Researcher: The target is a TfoX N-terminal domain-containing protein from the Terrabacteria group: MFGGIALKLNNRVFACLFKGQLVLKLSKERVDQLVAAHEGENFDPGMGRVMREWVAVDPGTPDEWQALMQEARSFVGALYA

The starting antibody Fv, numbered sequentially along its heavy (HC) and light (LC) chains, is: VH: QVQLVQSGAEVKKPGSSVKVSCKASGGSFRYSIFSWVRQAPGQGLEWMGWISPVNGRTNYAQKFQGRVIITADESSNTAYMELNSLKSEDTAVYYCAKNFVTSSDDDYFDDPEYSTIWGQGTMVTVSS VL: DIVLTQTPLSLPVSLGDQASISCRSSQSLVSSNGNSYLHWYLQKPGQSPKLLIYKGSNRASGVPDRFSGSGSGTDFTLKISRVEAEDLGVYFCSQYLKGIPVTFGAGTKLELK

Modeller: Every structure and binding effect here is a computational prediction, not a measurement.

Researcher: What does HC S104D do in the first trial?

Modeller: Predicted affinity falls sharply. The serine, in CDR-H3, only grazes target K28 and R52, and the aspartate variant has no reliable docked arrangement. An acid might seem suited to those basic neighbours, so the contacts don't explain the loss.

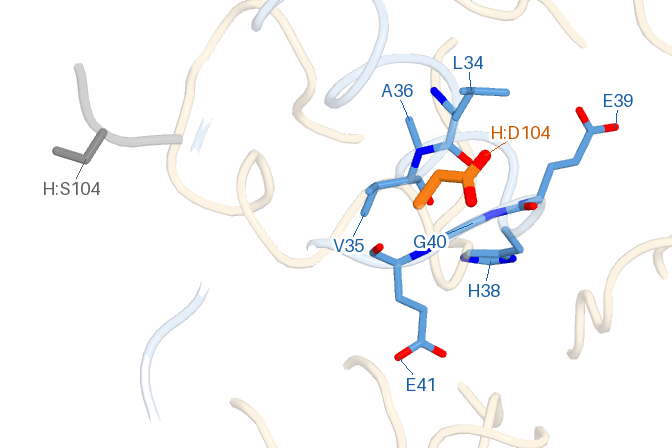
HC S104D overlaid on the parent's pose, with the old side chain gray, the new one orange and target residues including V35, H38 and E41 blue. Each close-up shows one of several predicted models, with close polar atoms joined by dashes; the text counts only contacts that most of the models share.

Researcher: And tryptophan at that position, HC S104W?

Modeller: It is a far poorer predicted binder, again without a dependable pose. Since two very different replacements fail, this spot near target K28 and R52 may need serine's small size or its effect on loop shape.

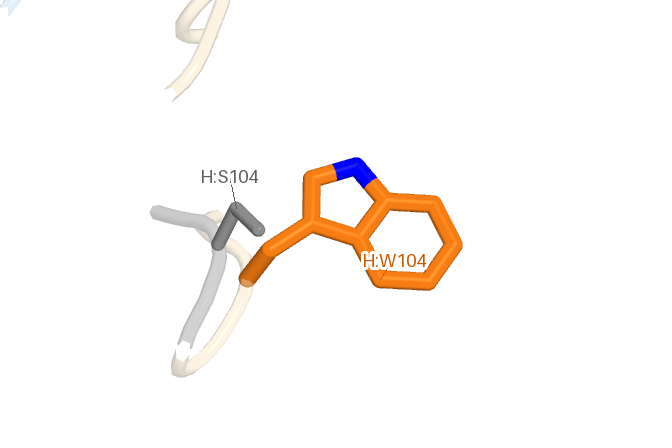
HC S104W, with no target residue near enough to draw.

Researcher: What about lengthening an acid with HC D110E?

Modeller: Predicted binding is essentially unchanged, so the parent stays. Aspartate forms a salt bridge with target R49, whereas glutamate merely brushes R49 and V50. Elsewhere some hydrogen bonds disappear, but LC K55 gains a salt bridge to target E41, which may compensate.

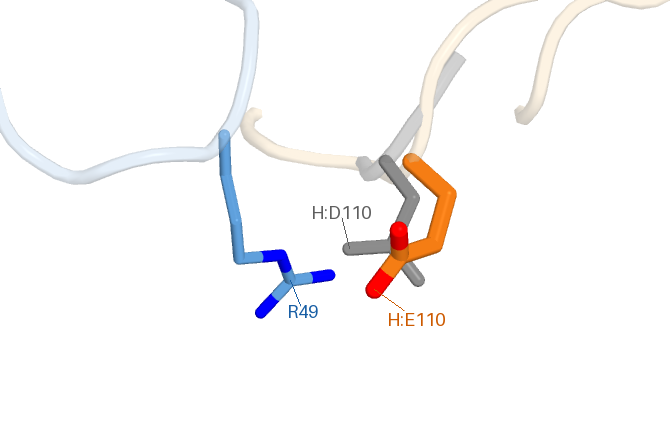
HC D110E beside target R49.

Researcher: How do HC S103D, HC Y108Q and LC S32R fare together?

Modeller: The variant is much less likely to bind, by the model, and cannot be placed with confidence. In the parent, HC S103 hydrogen-bonds to target K28 and D32, HC Y108 rests against target M47 and M51, and LC S32 hydrogen-bonds to target Q21 and D58. Repulsion from D32, lost aromatic packing or crowding by arginine could each contribute.

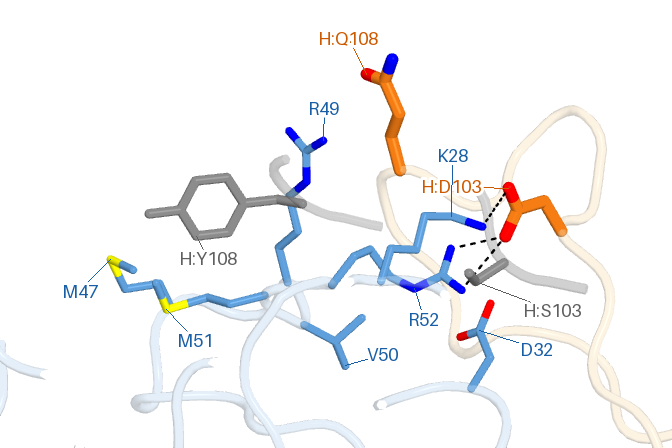
HC S103D and Y108Q among target residues including K28, D32, M47 and M51.

Researcher: What happens with HC F109Q alone?

Modeller: It is predicted to impair binding. Phenylalanine lies against target V50 and R52 while pairing backbone to backbone with V50. Glutamine keeps that pairing and adds a hydrogen bond to R52, but no longer packs against V50. The polar contact apparently cannot replace the nonpolar one.

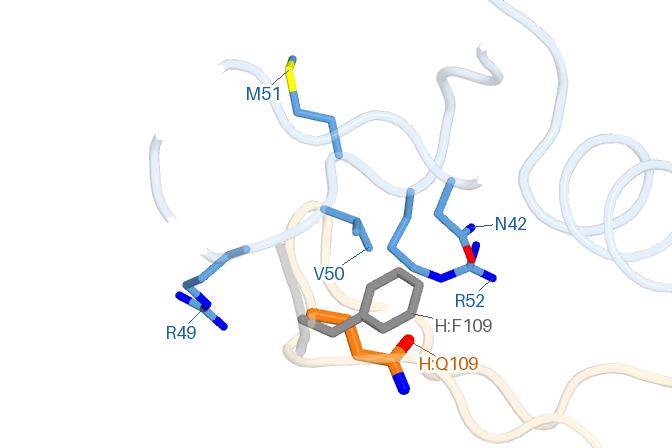
HC F109Q with target N42 and R49 through R52.

Researcher: Suppose the hydroxyls come off two tyrosines, HC Y114F and LC Y37F?

Modeller: Predicted affinity drops steeply, and no trustworthy pose emerges. In the parent, HC Y114 contacts target A36 and H38, while LC Y37 sits against target H38 and E41 and hydrogen-bonds to E41. Phenylalanine cannot make that bond, a plausible cause, though neither mutation is tested alone.

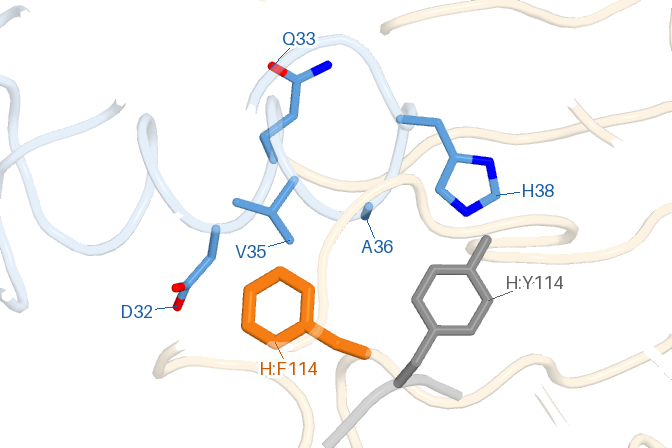
HC Y114F overlaid on the parent's pose, near target V35, A36 and H38.

Researcher: What does LC Y96R do?

Modeller: It gives a better predicted binder, which becomes the parent. This CDR-L3 arginine packs against target H38, as the tyrosine does. The new contacts lie elsewhere: target Q33 gains a hydrogen bond from the HC S32 backbone and packing from HC I33. The benefit may therefore come from a subtle shift in how the antibody sits.

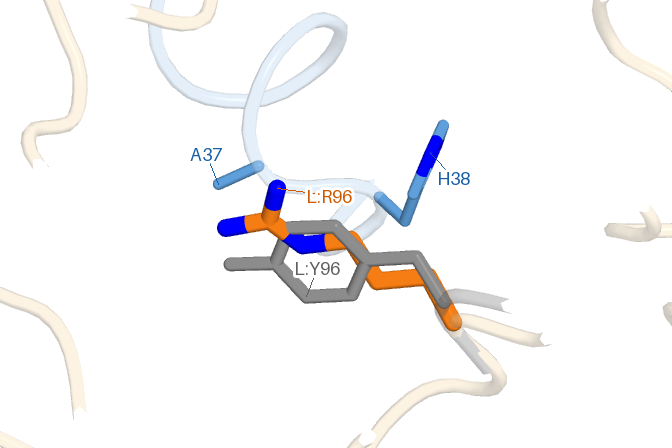
LC Y96R beside target A37 and H38.

Researcher: On that parent, what about HC S103K, HC D106T and LC Y37L?

Modeller: Together they are predicted to impair binding severely, leaving the docking uncertain. Lysine puts a positive charge where serine bonds to target K28 and D32, and leucine cannot reproduce the tyrosine's hydrogen bond to target E41. HC D106 has only marginal contact with target R52, but its mutation cannot be excluded as a cause.

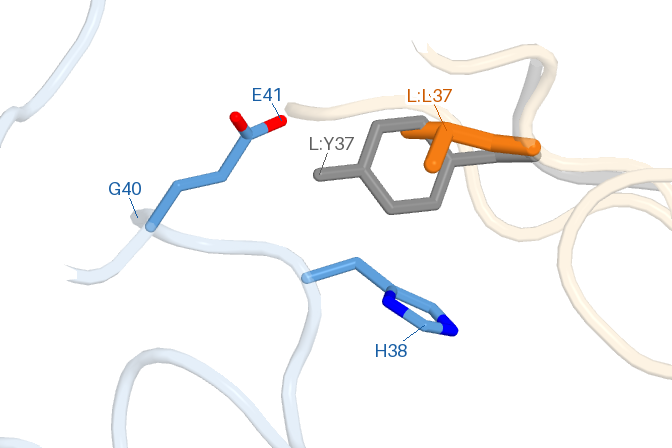
LC Y37L overlaid on the parent's pose, with target H38, G40 and E41.

Researcher: And HC R30K, HC F109I and LC K98P?

Modeller: That combination is a far poorer predicted binder. HC position 30 skims target Q33 either way. Isoleucine retains the contacts with target V50 and R52 but loses the one phenylalanine makes with N42 in this parent. Proline touches target H38, giving up lysine's packing against target E39 and its hydrogen bond to the D58 backbone. HC S103 also trades target K28 for R52. Any of these changes could matter.

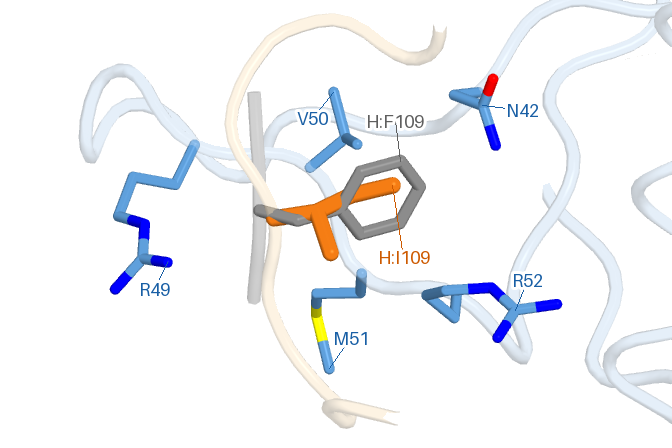
HC F109I with target residues including N42, V50 and R52.

Researcher: How does HC N99L with HC Y114D turn out?

Modeller: By the model, it is much less likely to bind, with no convincing pose. HC N99 hardly reaches target A36, whereas HC Y114 lies against target V35 and H38 and hydrogen-bonds to the V35 backbone. Replacing that ring with a short acid probably strips away useful packing, although the leucine may also disturb the loop.

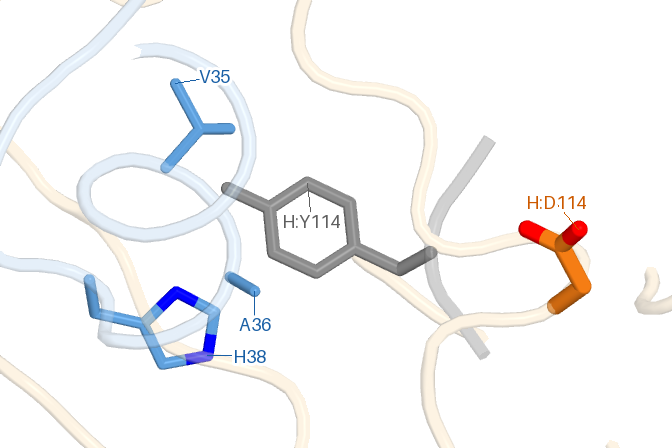
HC Y114D overlaid on the parent's pose, beside target V35, A36 and H38.

Researcher: What about LC S32L by itself?

Modeller: Predicted affinity falls a long way, and the complex has no reliable arrangement. The CDR-L1 serine hydrogen-bonds to target Q21 and D58. Leucine is bulkier and has no hydroxyl, suggesting that this polar site prefers a small hydrogen-bonding partner.

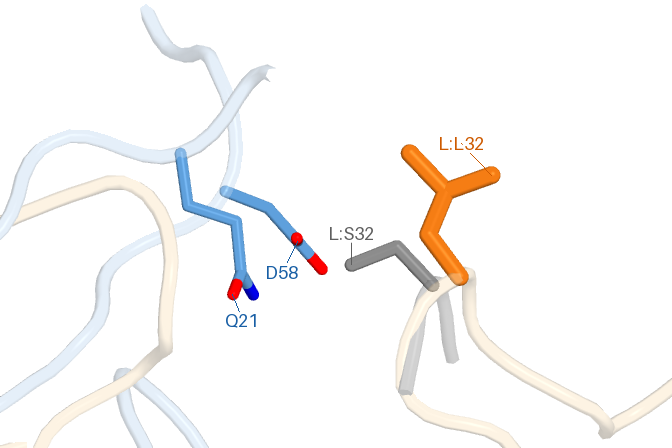
LC S32L overlaid on the parent's pose, with target Q21 and D58.

Researcher: What comes of HC Y31F, HC D105W and LC Y37H?

Modeller: They make a much poorer predicted binder whose placement is uncertain. In the parent, HC Y31 leans on target E29 and R30, the HC D105 backbone bonds to target R52, and LC Y37 bonds to target E41. Tryptophan might crowd the loop, or the shorter histidine might miss E41; this trial cannot separate the mutations.

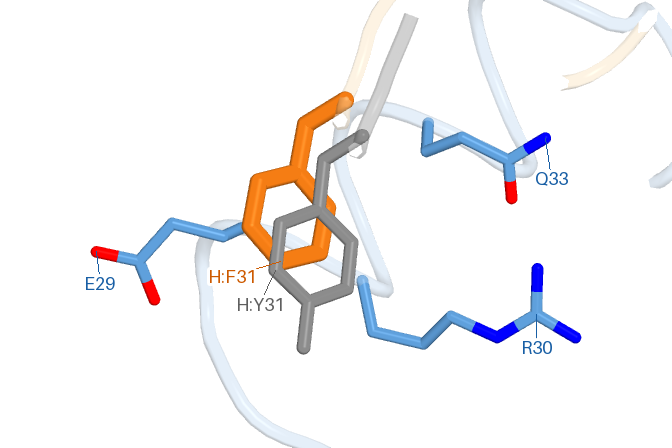
HC Y31F beside target E29, R30 and Q33.

Researcher: And the single mutation HC P112L?

Modeller: It is predicted to impair binding greatly, and no credible pose results. The proline makes only glancing contact with target V35 and N42, so its value may lie in holding CDR-H3 in shape.

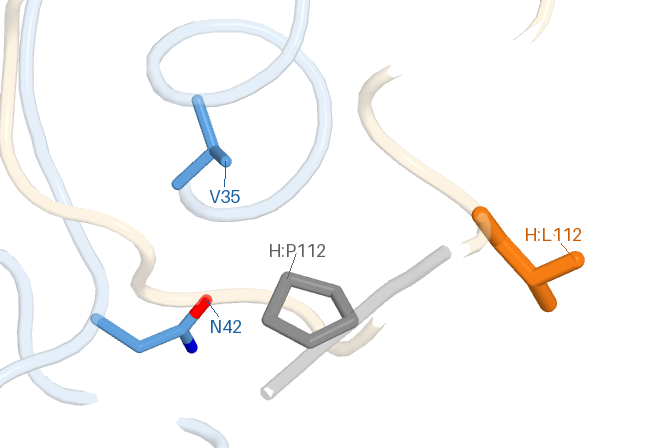
HC P112L overlaid on the parent's pose, near target V35 and N42.

Researcher: How about HC D105E, LC V30L and LC R96W?

Modeller: Predicted affinity rises, and all three mutations pass into the new parent. The longer glutamate keeps the backbone bond to target R52 and adds packing and a salt bridge with target K28. Tryptophan's broad ring covers target A37 as well as H38. LC position 30 has no stable target contact before or after. The added contacts could explain the gain, but no mutation earns the credit alone.

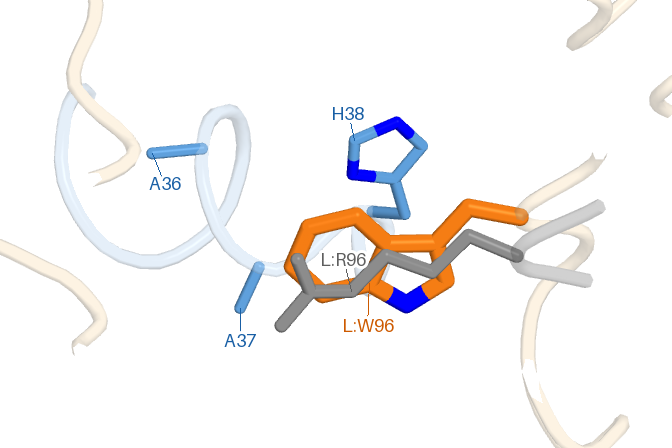
LC R96W beside target A36, A37 and H38.

Researcher: What do HC V54Y and HC D107E do?

Modeller: The variant is more likely to bind, by the model, and becomes the parent. In CDR-H2, valine touches target Q33, whereas tyrosine reaches target R30 and E71 and hydrogen-bonds to E71. HC E107 keeps the backbone pairing with target R52 but loses aspartate's salt bridge. Elsewhere, LC K98 gains a salt bridge to target E64. The tyrosine's reach is a plausible explanation, though its effect isn't isolated.

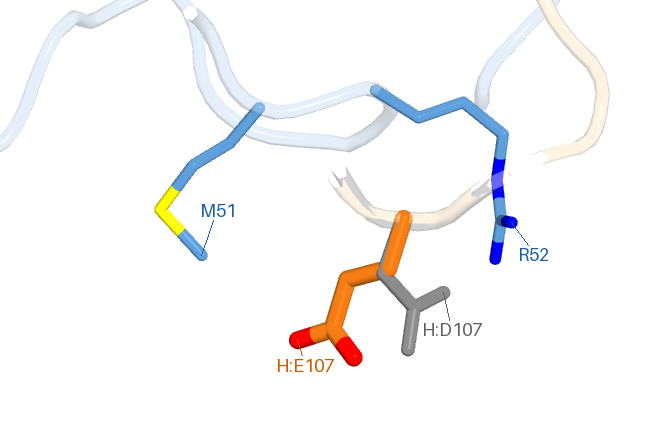
HC D107E with target M51 and R52.

Researcher: And HC F109W, HC Y114T and LC S31A?

Modeller: Predicted affinity falls heavily, with no dependable pose. In the parent, HC F109 nestles among target N42, V50, M51 and R52, where tryptophan may be too large. Threonine offers less surface than tyrosine to target V35 and H38, and alanine cannot make serine's hydrogen bond to target E41. Their separate effects are unknown.

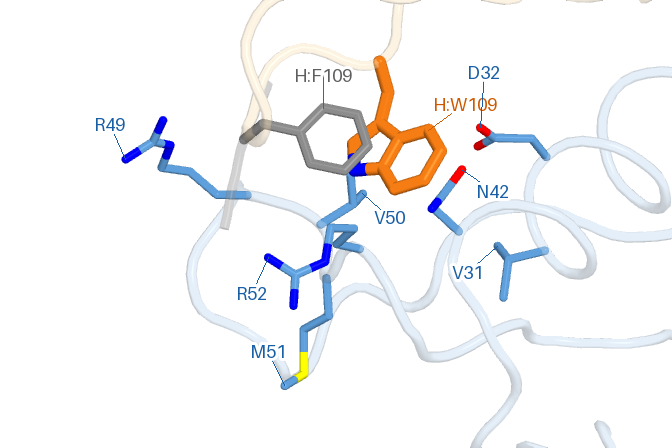
HC F109W overlaid on the parent's pose, among target residues including N42, V50, M51 and R52.

Researcher: Which design is best overall?

Modeller: The one carrying HC V54Y, D105E and D107E with LC V30L and Y96W. It is a far better predicted binder than the start, with a confidently modelled interface: VH: QVQLVQSGAEVKKPGSSVKVSCKASGGSFRYSIFSWVRQAPGQGLEWMGWISPYNGRTNYAQKFQGRVIITADESSNTAYMELNSLKSEDTAVYYCAKNFVTSSEDEYFDDPEYSTIWGQGTMVTVSS VL: DIVLTQTPLSLPVSLGDQASISCRSSQSLLSSNGNSYLHWYLQKPGQSPKLLIYKGSNRASGVPDRFSGSGSGTDFTLKISRVEAEDLGVYFCSQWLKGIPVTFGAGTKLELK

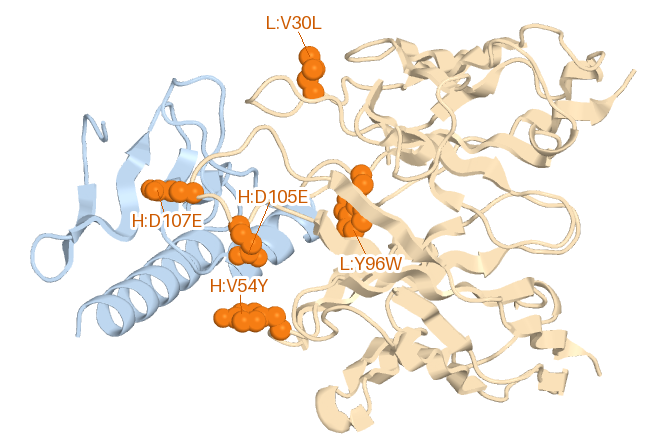
The whole final complex, with the target pale blue, the binder pale orange and side chains that differ from the start as orange spheres.

Researcher: So what does this target want from a binder?

Modeller: The predictions favor a CDR-H3 that pairs its backbone with target V50 and R52, with phenylalanine at HC 109 for packing. Around it, they favor serine at HC 103 for target K28 and D32, and acids at HC 105 and 110 facing target K28 and R49.

Aromatics at HC 31, 54 and 114 and LC 96 cover the target stretch from E29 to H38. LC S31, N33, N35 and Y37 supply hydrogen bonds to target E41, LC S32 serves target Q21 and D58, and LC K98 meets acidic target residues. Much of this rests on modelled contacts and combined mutations.

The clearest warnings come from single mutations. The predictions favor avoiding aspartate or tryptophan at HC 104, glutamine at HC 109, and leucine at HC 112 or LC 32. Even residues that scarcely meet the target, such as HC S104 and P112, can be costly to replace.